Client: The target is a plasmid stabilization protein from Verrucomicrobiae: MTYEFHPAAEQEYADAAHWYEDQVEGLGGRFAAAIGQAVMSILKEPGRFQHLGDGLRVFRLNRWPYKLYYGYDQGGSHIRIVCVMHQKRQPEYWMERLRR

The starting nanobody, numbered sequentially, is: QVQLVETGGGLVQTGGSLRLSCKASGRTSLIQQMGWFRQAPGKERDFVAKIIFPSDETTYADSVKGRFTISRDNASNMVYLLMNNLKPEDTAVYYCAATESFSNIAFRPEDYDYWGQGTQVTVSS

A model of the two together, with the target as the first chain:
Amino acid sequence: MTYEFHPAAEQEYADAAHWYEDQVEGLGGRFAAAIGQAVMSILKEPGRFQHLGDGLRVFRLNRWPYKLYYGYDQGGSHIRIVCVMHQKRQPEYWMERLRR
Amino acid sequence: QVQLVETGGGLVQTGGSLRLSCKASGRTSLIQQMGWFRQAPGKERDFVAKIIFPSDETTYADSVKGRFTISRDNASNMVYLLMNNLKPEDTAVYYCAATESFSNIAFRPEDYDYWGQGTQVTVSS
């Protein structure tokens, strides 16, 4: 199984992780570990988490105020993380990423 | 704020072995993968091997599979490339690279955020 982040999602993750690390030494690393565990859970069971239509799904982090929006192809061989979204935001700003 | 420093390059005869080392320092807690690239004269930087943290899952270019081994020592922030059965076509500058990306398809130079200065490996016939 392969996986990647959309370039904008990569930047969202990087910005959050560095912001947390700037607040408290080690906190960014803990956030990164939580994101990594979320990705591994998605890879293990990509169809388990809430389906939003058209192959788009959402994973909610337990102890962090973030969601991962992701899609995968019909064969289940590749996962694409399209957004690392703070829970207070609305999805409209990243919906254009789905058109590619 | 990550610095990568390669050591261990040199001149070796065909069939010989070398071990390259890469020391990571600075803000390393966000690094998710490290690897090696190489660049021969007049060529682009090509993927050689990578290791994904913390699982230590490894991936190799087809041209080095079975001859090269990537490994790490978490306690010292070191990543190694053991190169056995070296061939003249392995002659290149070898670069250590690191990325904060989780994508396991990170095989291109642009997928990596941090780079070392490079170390020359020359394999003579």

Consultant: Every structure and binding outcome here is computed rather than measured.

Client: Is predicted binding lower or higher after N104F?

Consultant: Lower. Asn104, in the binder's CDR3, hydrogen-bonds to the backbone of target Met1 and Tyr3, and pairs its own backbone with Tyr3. With Phe there is no reliable pose, plausibly because the ring cannot replace the amide's hydrogen bonds.

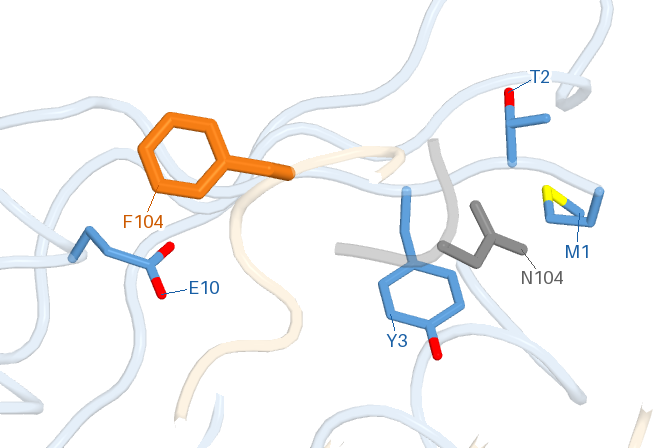
N104F laid onto the earlier pose near target Met1, Thr2 and Tyr3, with the old side chain gray, the new orange and target residues blue. Only one of the repeated predictions is pictured each time, with dashes for its possible hydrogen bonds; the text counts only contacts that most of the models share.

Client: Does S29E/L30I/F102T improve predicted binding?

Consultant: No, it is far worse, and the binder cannot be placed with confidence. In CDR1, Ser29 originally grazes target Glu21, while Leu30 rests on Ala17, His18 and Gly28. CDR3's Phe102 covers target Phe5, Tyr13, Ala32, Ile35 and Gly36. Charge repulsion and lost hydrophobic packing are both possible, but no substitution is isolated.

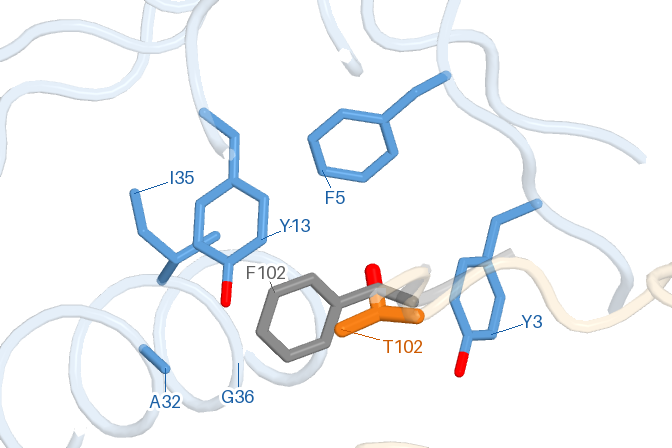
F102T laid onto the earlier pose beside target Phe5, Tyr13 and Ile35.

Client: Comment on whether S29R favours or disfavours binding in the model.

Consultant: It favours binding and becomes the incumbent. Where Ser barely reaches the target, Arg forms salt bridges with Glu21 and Glu25 and lies against Gly26. A long, positive side chain appears to suit this acidic patch.

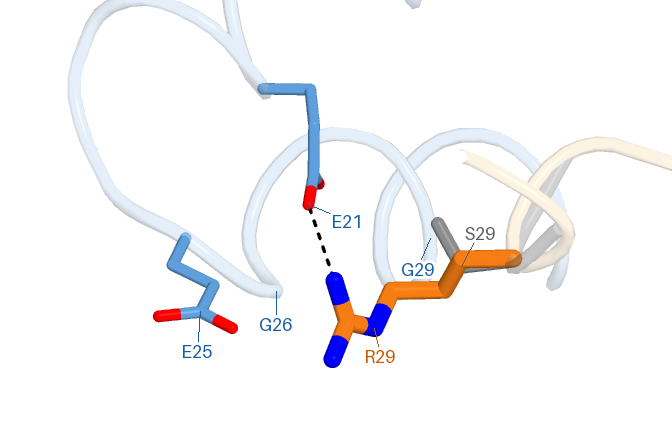
S29R with target Glu21, Glu25 and Gly26.

Client: Would P54F be expected to bind less well than the incumbent?

Consultant: No, about as well, so it is not kept. Pro54 in CDR2 has no lasting contact, whereas Phe reaches target Tyr3, Gly36, Val39 and Met40. Why that extra packing brings no gain is unclear.

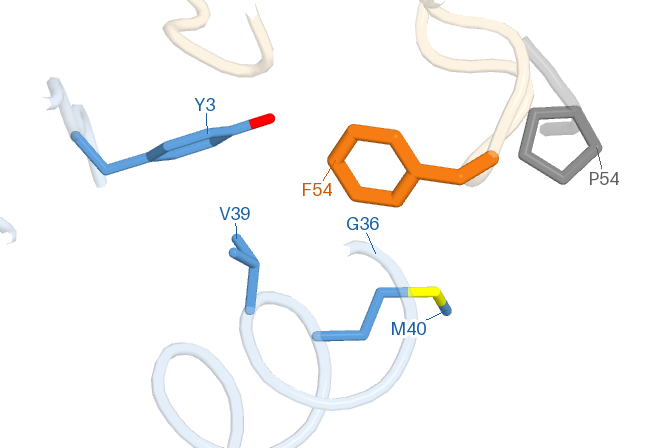
P54F with target Tyr3, Gly36, Val39 and Met40.

Client: Is modelled binding lower or higher after R29F?

Consultant: Lower, so Arg stays. Phe trades the salt bridges for packing around target Ala17, His18 and Glu21. Binder Leu30 and Gln32 gain contacts with Tyr13, but binder Glu100 loses its hydrogen bond to His18. The new packing apparently cannot compensate.

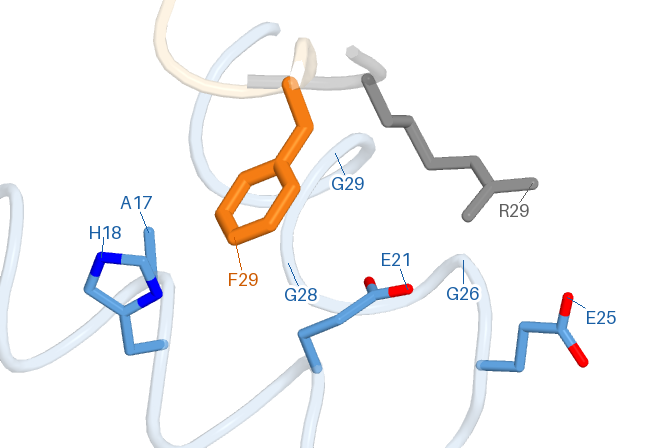
R29F with target Ala17, His18, Glu21 and Glu25.

Client: Does R27S/R29S/F102M make the predicted binding better?

Consultant: No, worse. In CDR1, Ser27 loses Arg's salt bridge to target Asp22 and its contacts with His18 and Glu21, while Ser29 offers only a hydrogen bond to Glu21. Met102 preserves Phe's contacts, so the missing arginines are the likelier cause.

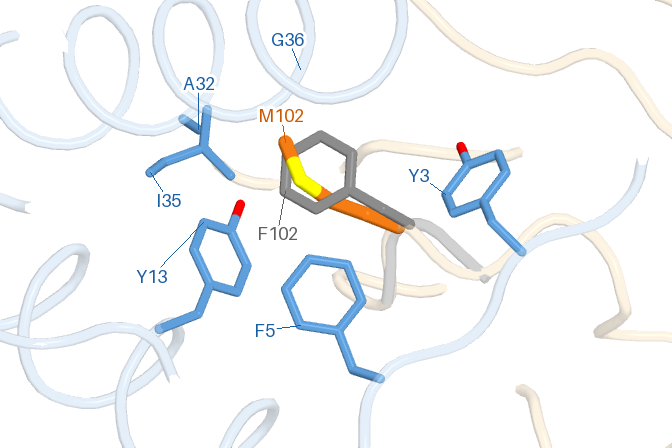
F102M with target Phe5, Tyr13 and Ile35.

Client: How does P54F/S101G/F102P affect computed binding?

Consultant: It favours binding, and all three substitutions carry forward. Phe54 settles on target Gly36 and Met40, and binder Ser55 also meets Met40. Gly101 gives up Ser's hydrogen bond to target Glu10. Pro102 keeps the backbone bond to Tyr3 and sits against Phe5, Glu10 and Tyr13. Binder Arg27 loses its bond to His18. Since P54F alone is neutral, the gain seems to need one or both CDR3 changes, though the contacts do not show why.

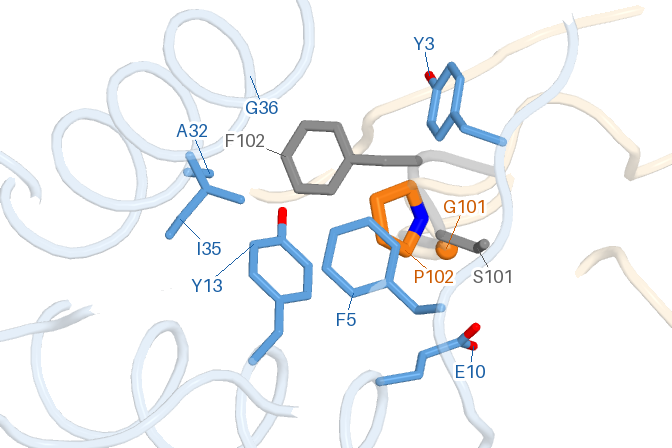
F102P and S101G with target Tyr3, Phe5, Glu10 and Tyr13.

Client: Would R108K bind less well in the prediction?

Consultant: No, about as well, and the incumbent stands. Neither Arg nor Lys steadily touches the target from this CDR3 position, and the charge is unchanged.

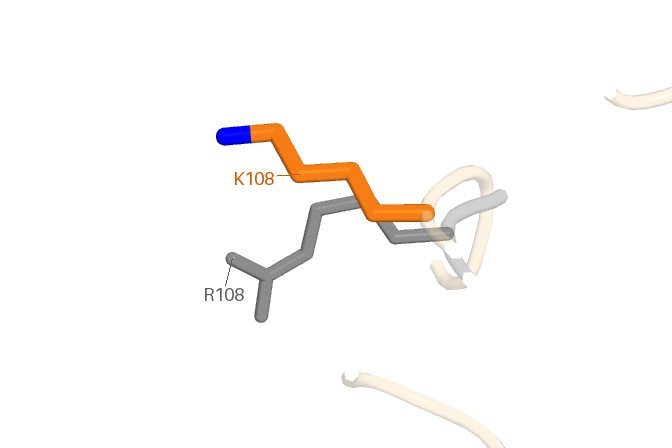
R108K, with no target residue close enough to draw.

Client: Is predicted binding lower or higher with I105Y?

Consultant: Lower. Binder Ile105 lies on target Thr2 and Glu4; Tyr keeps Glu4 but exchanges Thr2 for His78. Binder Asn104 loses its hold on Met1 and Thr2, and Ser103 its packing on Glu4. The bulky ring may unseat CDR3 from the target's first strand.

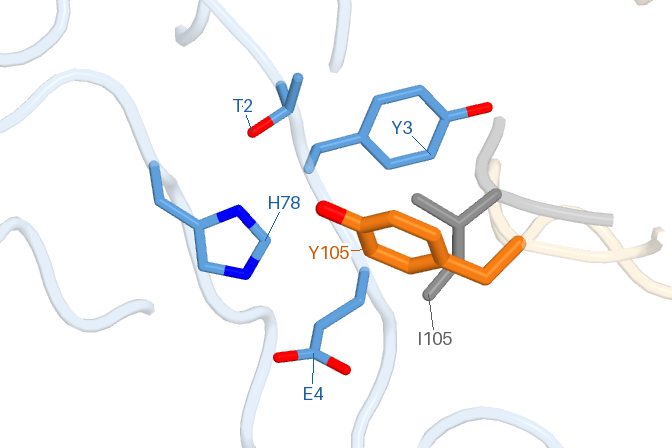
I105Y with target Thr2, Glu4 and His78.

Client: Does P102L/A106L help in the model?

Consultant: Yes, binding goes up, making this the incumbent. Leu102 retains target Tyr3, Phe5 and Tyr13, and reaches Ile35 instead of Glu10. Position 106 makes no stable contact as Ala or Leu. A better hydrophobic fit at 102 is the natural inference, although the two changes are not separated.

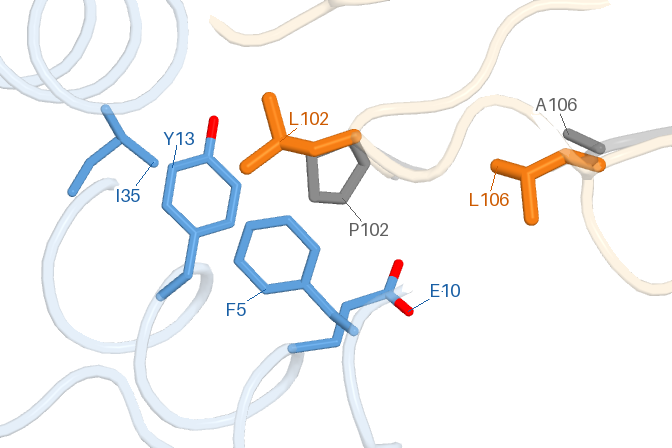
P102L and A106L with target Phe5, Glu10, Tyr13 and Ile35.

Client: Comment on what F54L/S55I/S103R does to predicted binding.

Consultant: It strongly disfavours it. Leu54 loses target Met40, though Ile55 touches Tyr3, Met40 and Leu43. Arg103 turns to Glu10, abandoning Ser's packing on Glu4 and hydrogen bond to the Phe5 backbone. Binder Asn104 also loses Met1, Thr2 and its backbone pairing with Tyr3. That disrupted strand contact may outweigh the additions.

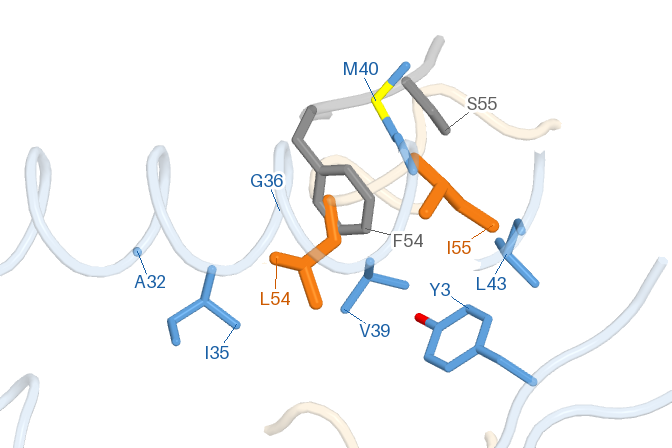
F54L and S55I with target Tyr3, Gly36, Met40 and Leu43.

Client: Would L102F/N104S be expected to bind less well than the incumbent?

Consultant: Yes, less well. Phe102 adds target Ala32, Gly36 and a backbone bond to Glu10. Ser104 still bonds to Tyr3 but misses Met1 and Thr2, and binder Ile105 also leaves Thr2. Ser may be too short to secure the strand's end, though Phe could share the blame.

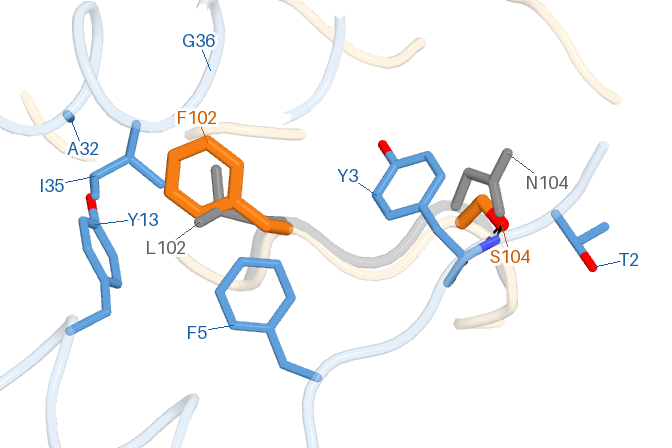
L102F and N104S with target Thr2, Tyr3, Phe5 and Tyr13.

Client: Is computed binding lower or higher after F54G/S55D?

Consultant: Lower. Gly54 loses the packing on target Gly36 and Met40, and Asp55 only brushes Met40. This nonpolar surface probably gains little from a bare backbone and a charge.

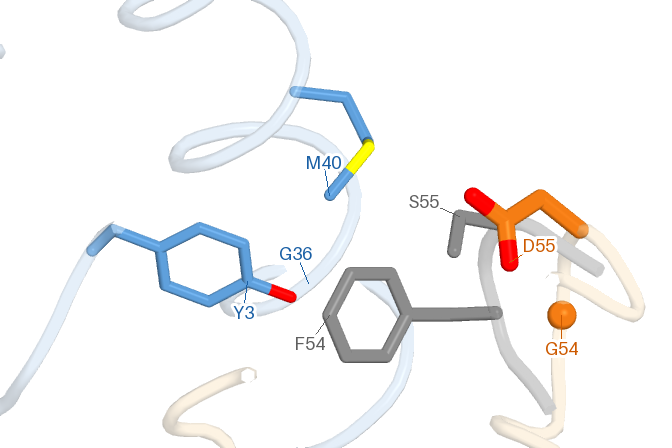
F54G and S55D with target Tyr3, Gly36 and Met40.

Client: Does I52V/E100V/L102F improve modelled binding?

Consultant: No, it is much worse. CDR2's position 52 skims target Tyr3 either way. Val100 loses Glu's hydrogen bond to His18, and binder Ser55 leaves Met40. Phe102 again widens its contact to Ala32 and Gly36. The lost polar bond is a suspect, but the drop cannot be assigned to one substitution.

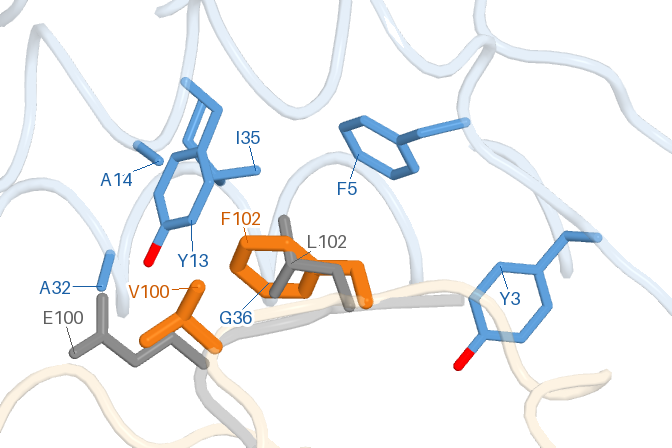
L102F and E100V with target Phe5, Tyr13, Ala14 and Ile35.

Client: Does I105V favour or disfavour predicted binding?

Consultant: Neither, so Ile stays. Val touches the same target residues, Thr2 and Glu4, suggesting that a compact branched side chain is enough.

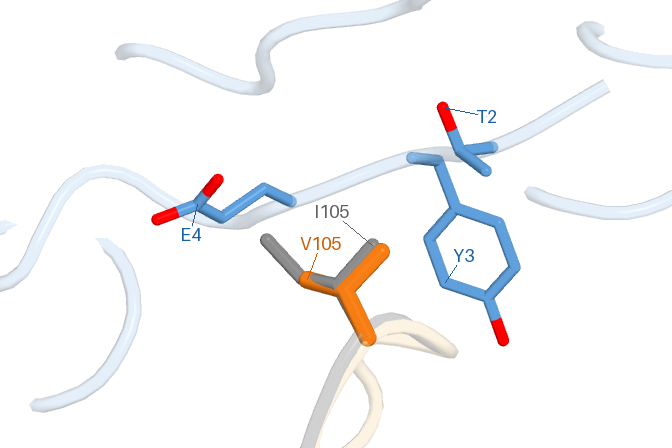
I105V with target Thr2, Tyr3 and Glu4.

Client: Would G101N bind less well in the model?

Consultant: No, about as well, and Gly is retained. Asn leans on target Glu10, which Gly scarcely touches, but that contact seems to add little.

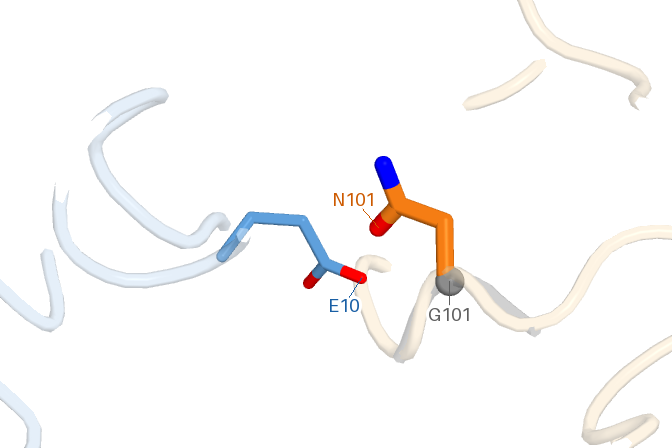
G101N with target Glu10.

Client: Is predicted binding lower or higher after R29S/E100W/R108S?

Consultant: Lower. Ser29 replaces the salt bridges to target Glu21 and Glu25 with a hydrogen bond to Glu21. Trp100 contacts Glu10, Tyr13 and Ala14 but gives up His18, while position 108 remains out of contact. The loss fits the earlier benefit of Arg29, though the other substitutions may contribute.

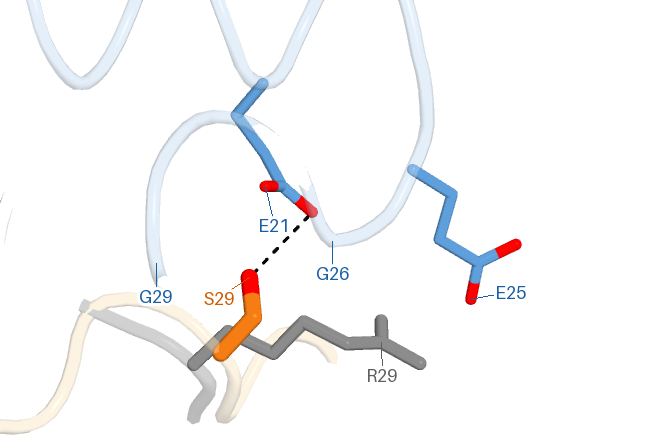
R29S with target Glu21, Glu25 and Gly26.

Client: Does R27N/I52P make the expected binding better?

Consultant: No, far worse. Asn27 loses the salt bridge to target Asp22, and Pro52 loses a faint contact with Tyr3. New contacts from binder Gln32, Phe54 and Leu102 do not rescue it. Besides the missing charge, proline might distort CDR2.

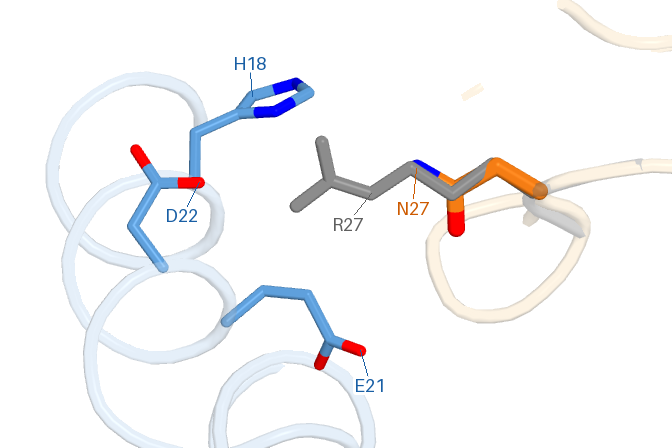
R27N with target His18, Glu21 and Asp22.

Client: Which design comes out best overall?

Consultant: The one carrying S29R/P54F/S101G/F102L/A106L, with a confidently modelled interface and far better predicted binding than the start: QVQLVETGGGLVQTGGSLRLSCKASGRTRLIQQMGWFRQAPGKERDFVAKIIFFSDETTYADSVKGRFTISRDNASNMVYLLMNNLKPEDTAVYYCAATEGLSNILFRPEDYDYWGQGTQVTVSS

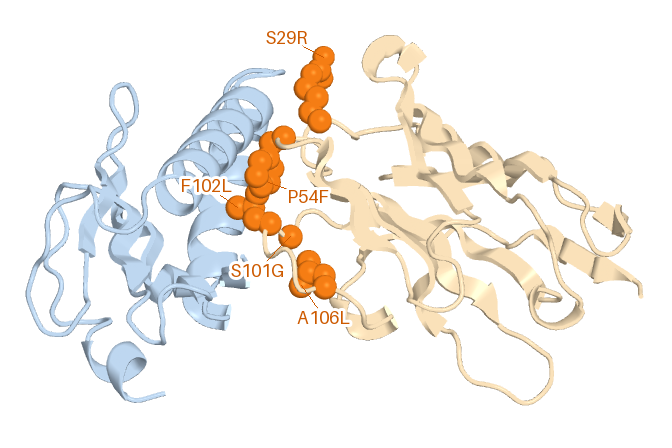
The final complex, with the target pale blue, the binder pale orange and side chains that differ from the start as orange spheres.

Client: What does this target want from a binder?

Consultant: The predictions favour positive charge in CDR1, with Arg27 facing target Asp22 and Arg29 facing Glu21 and Glu25. Nearby, binder Leu30 packs on the helix and Glu100 hydrogen-bonds to His18. Of these, only Arg29 has its benefit isolated.

In CDR3, they favour a hydrophobic residue at 102, Leu in the best design, against target Phe5, Tyr13 and Ile35. Binder Ser103 and Asn104 hydrogen-bond along the target's first strand, with compact Ile or Val at 105. In CDR2, Phe54 and Ser55 cover target Met40, although Phe54 alone brings no gain. Positions 101 and 108 tolerate the single changes tried.

The predictions argue against aromatic rings at 29, 104 or 105, removing the CDR1 arginines, stripping the CDR2 packing, or gaining contacts at the expense of the strand's hydrogen bonds.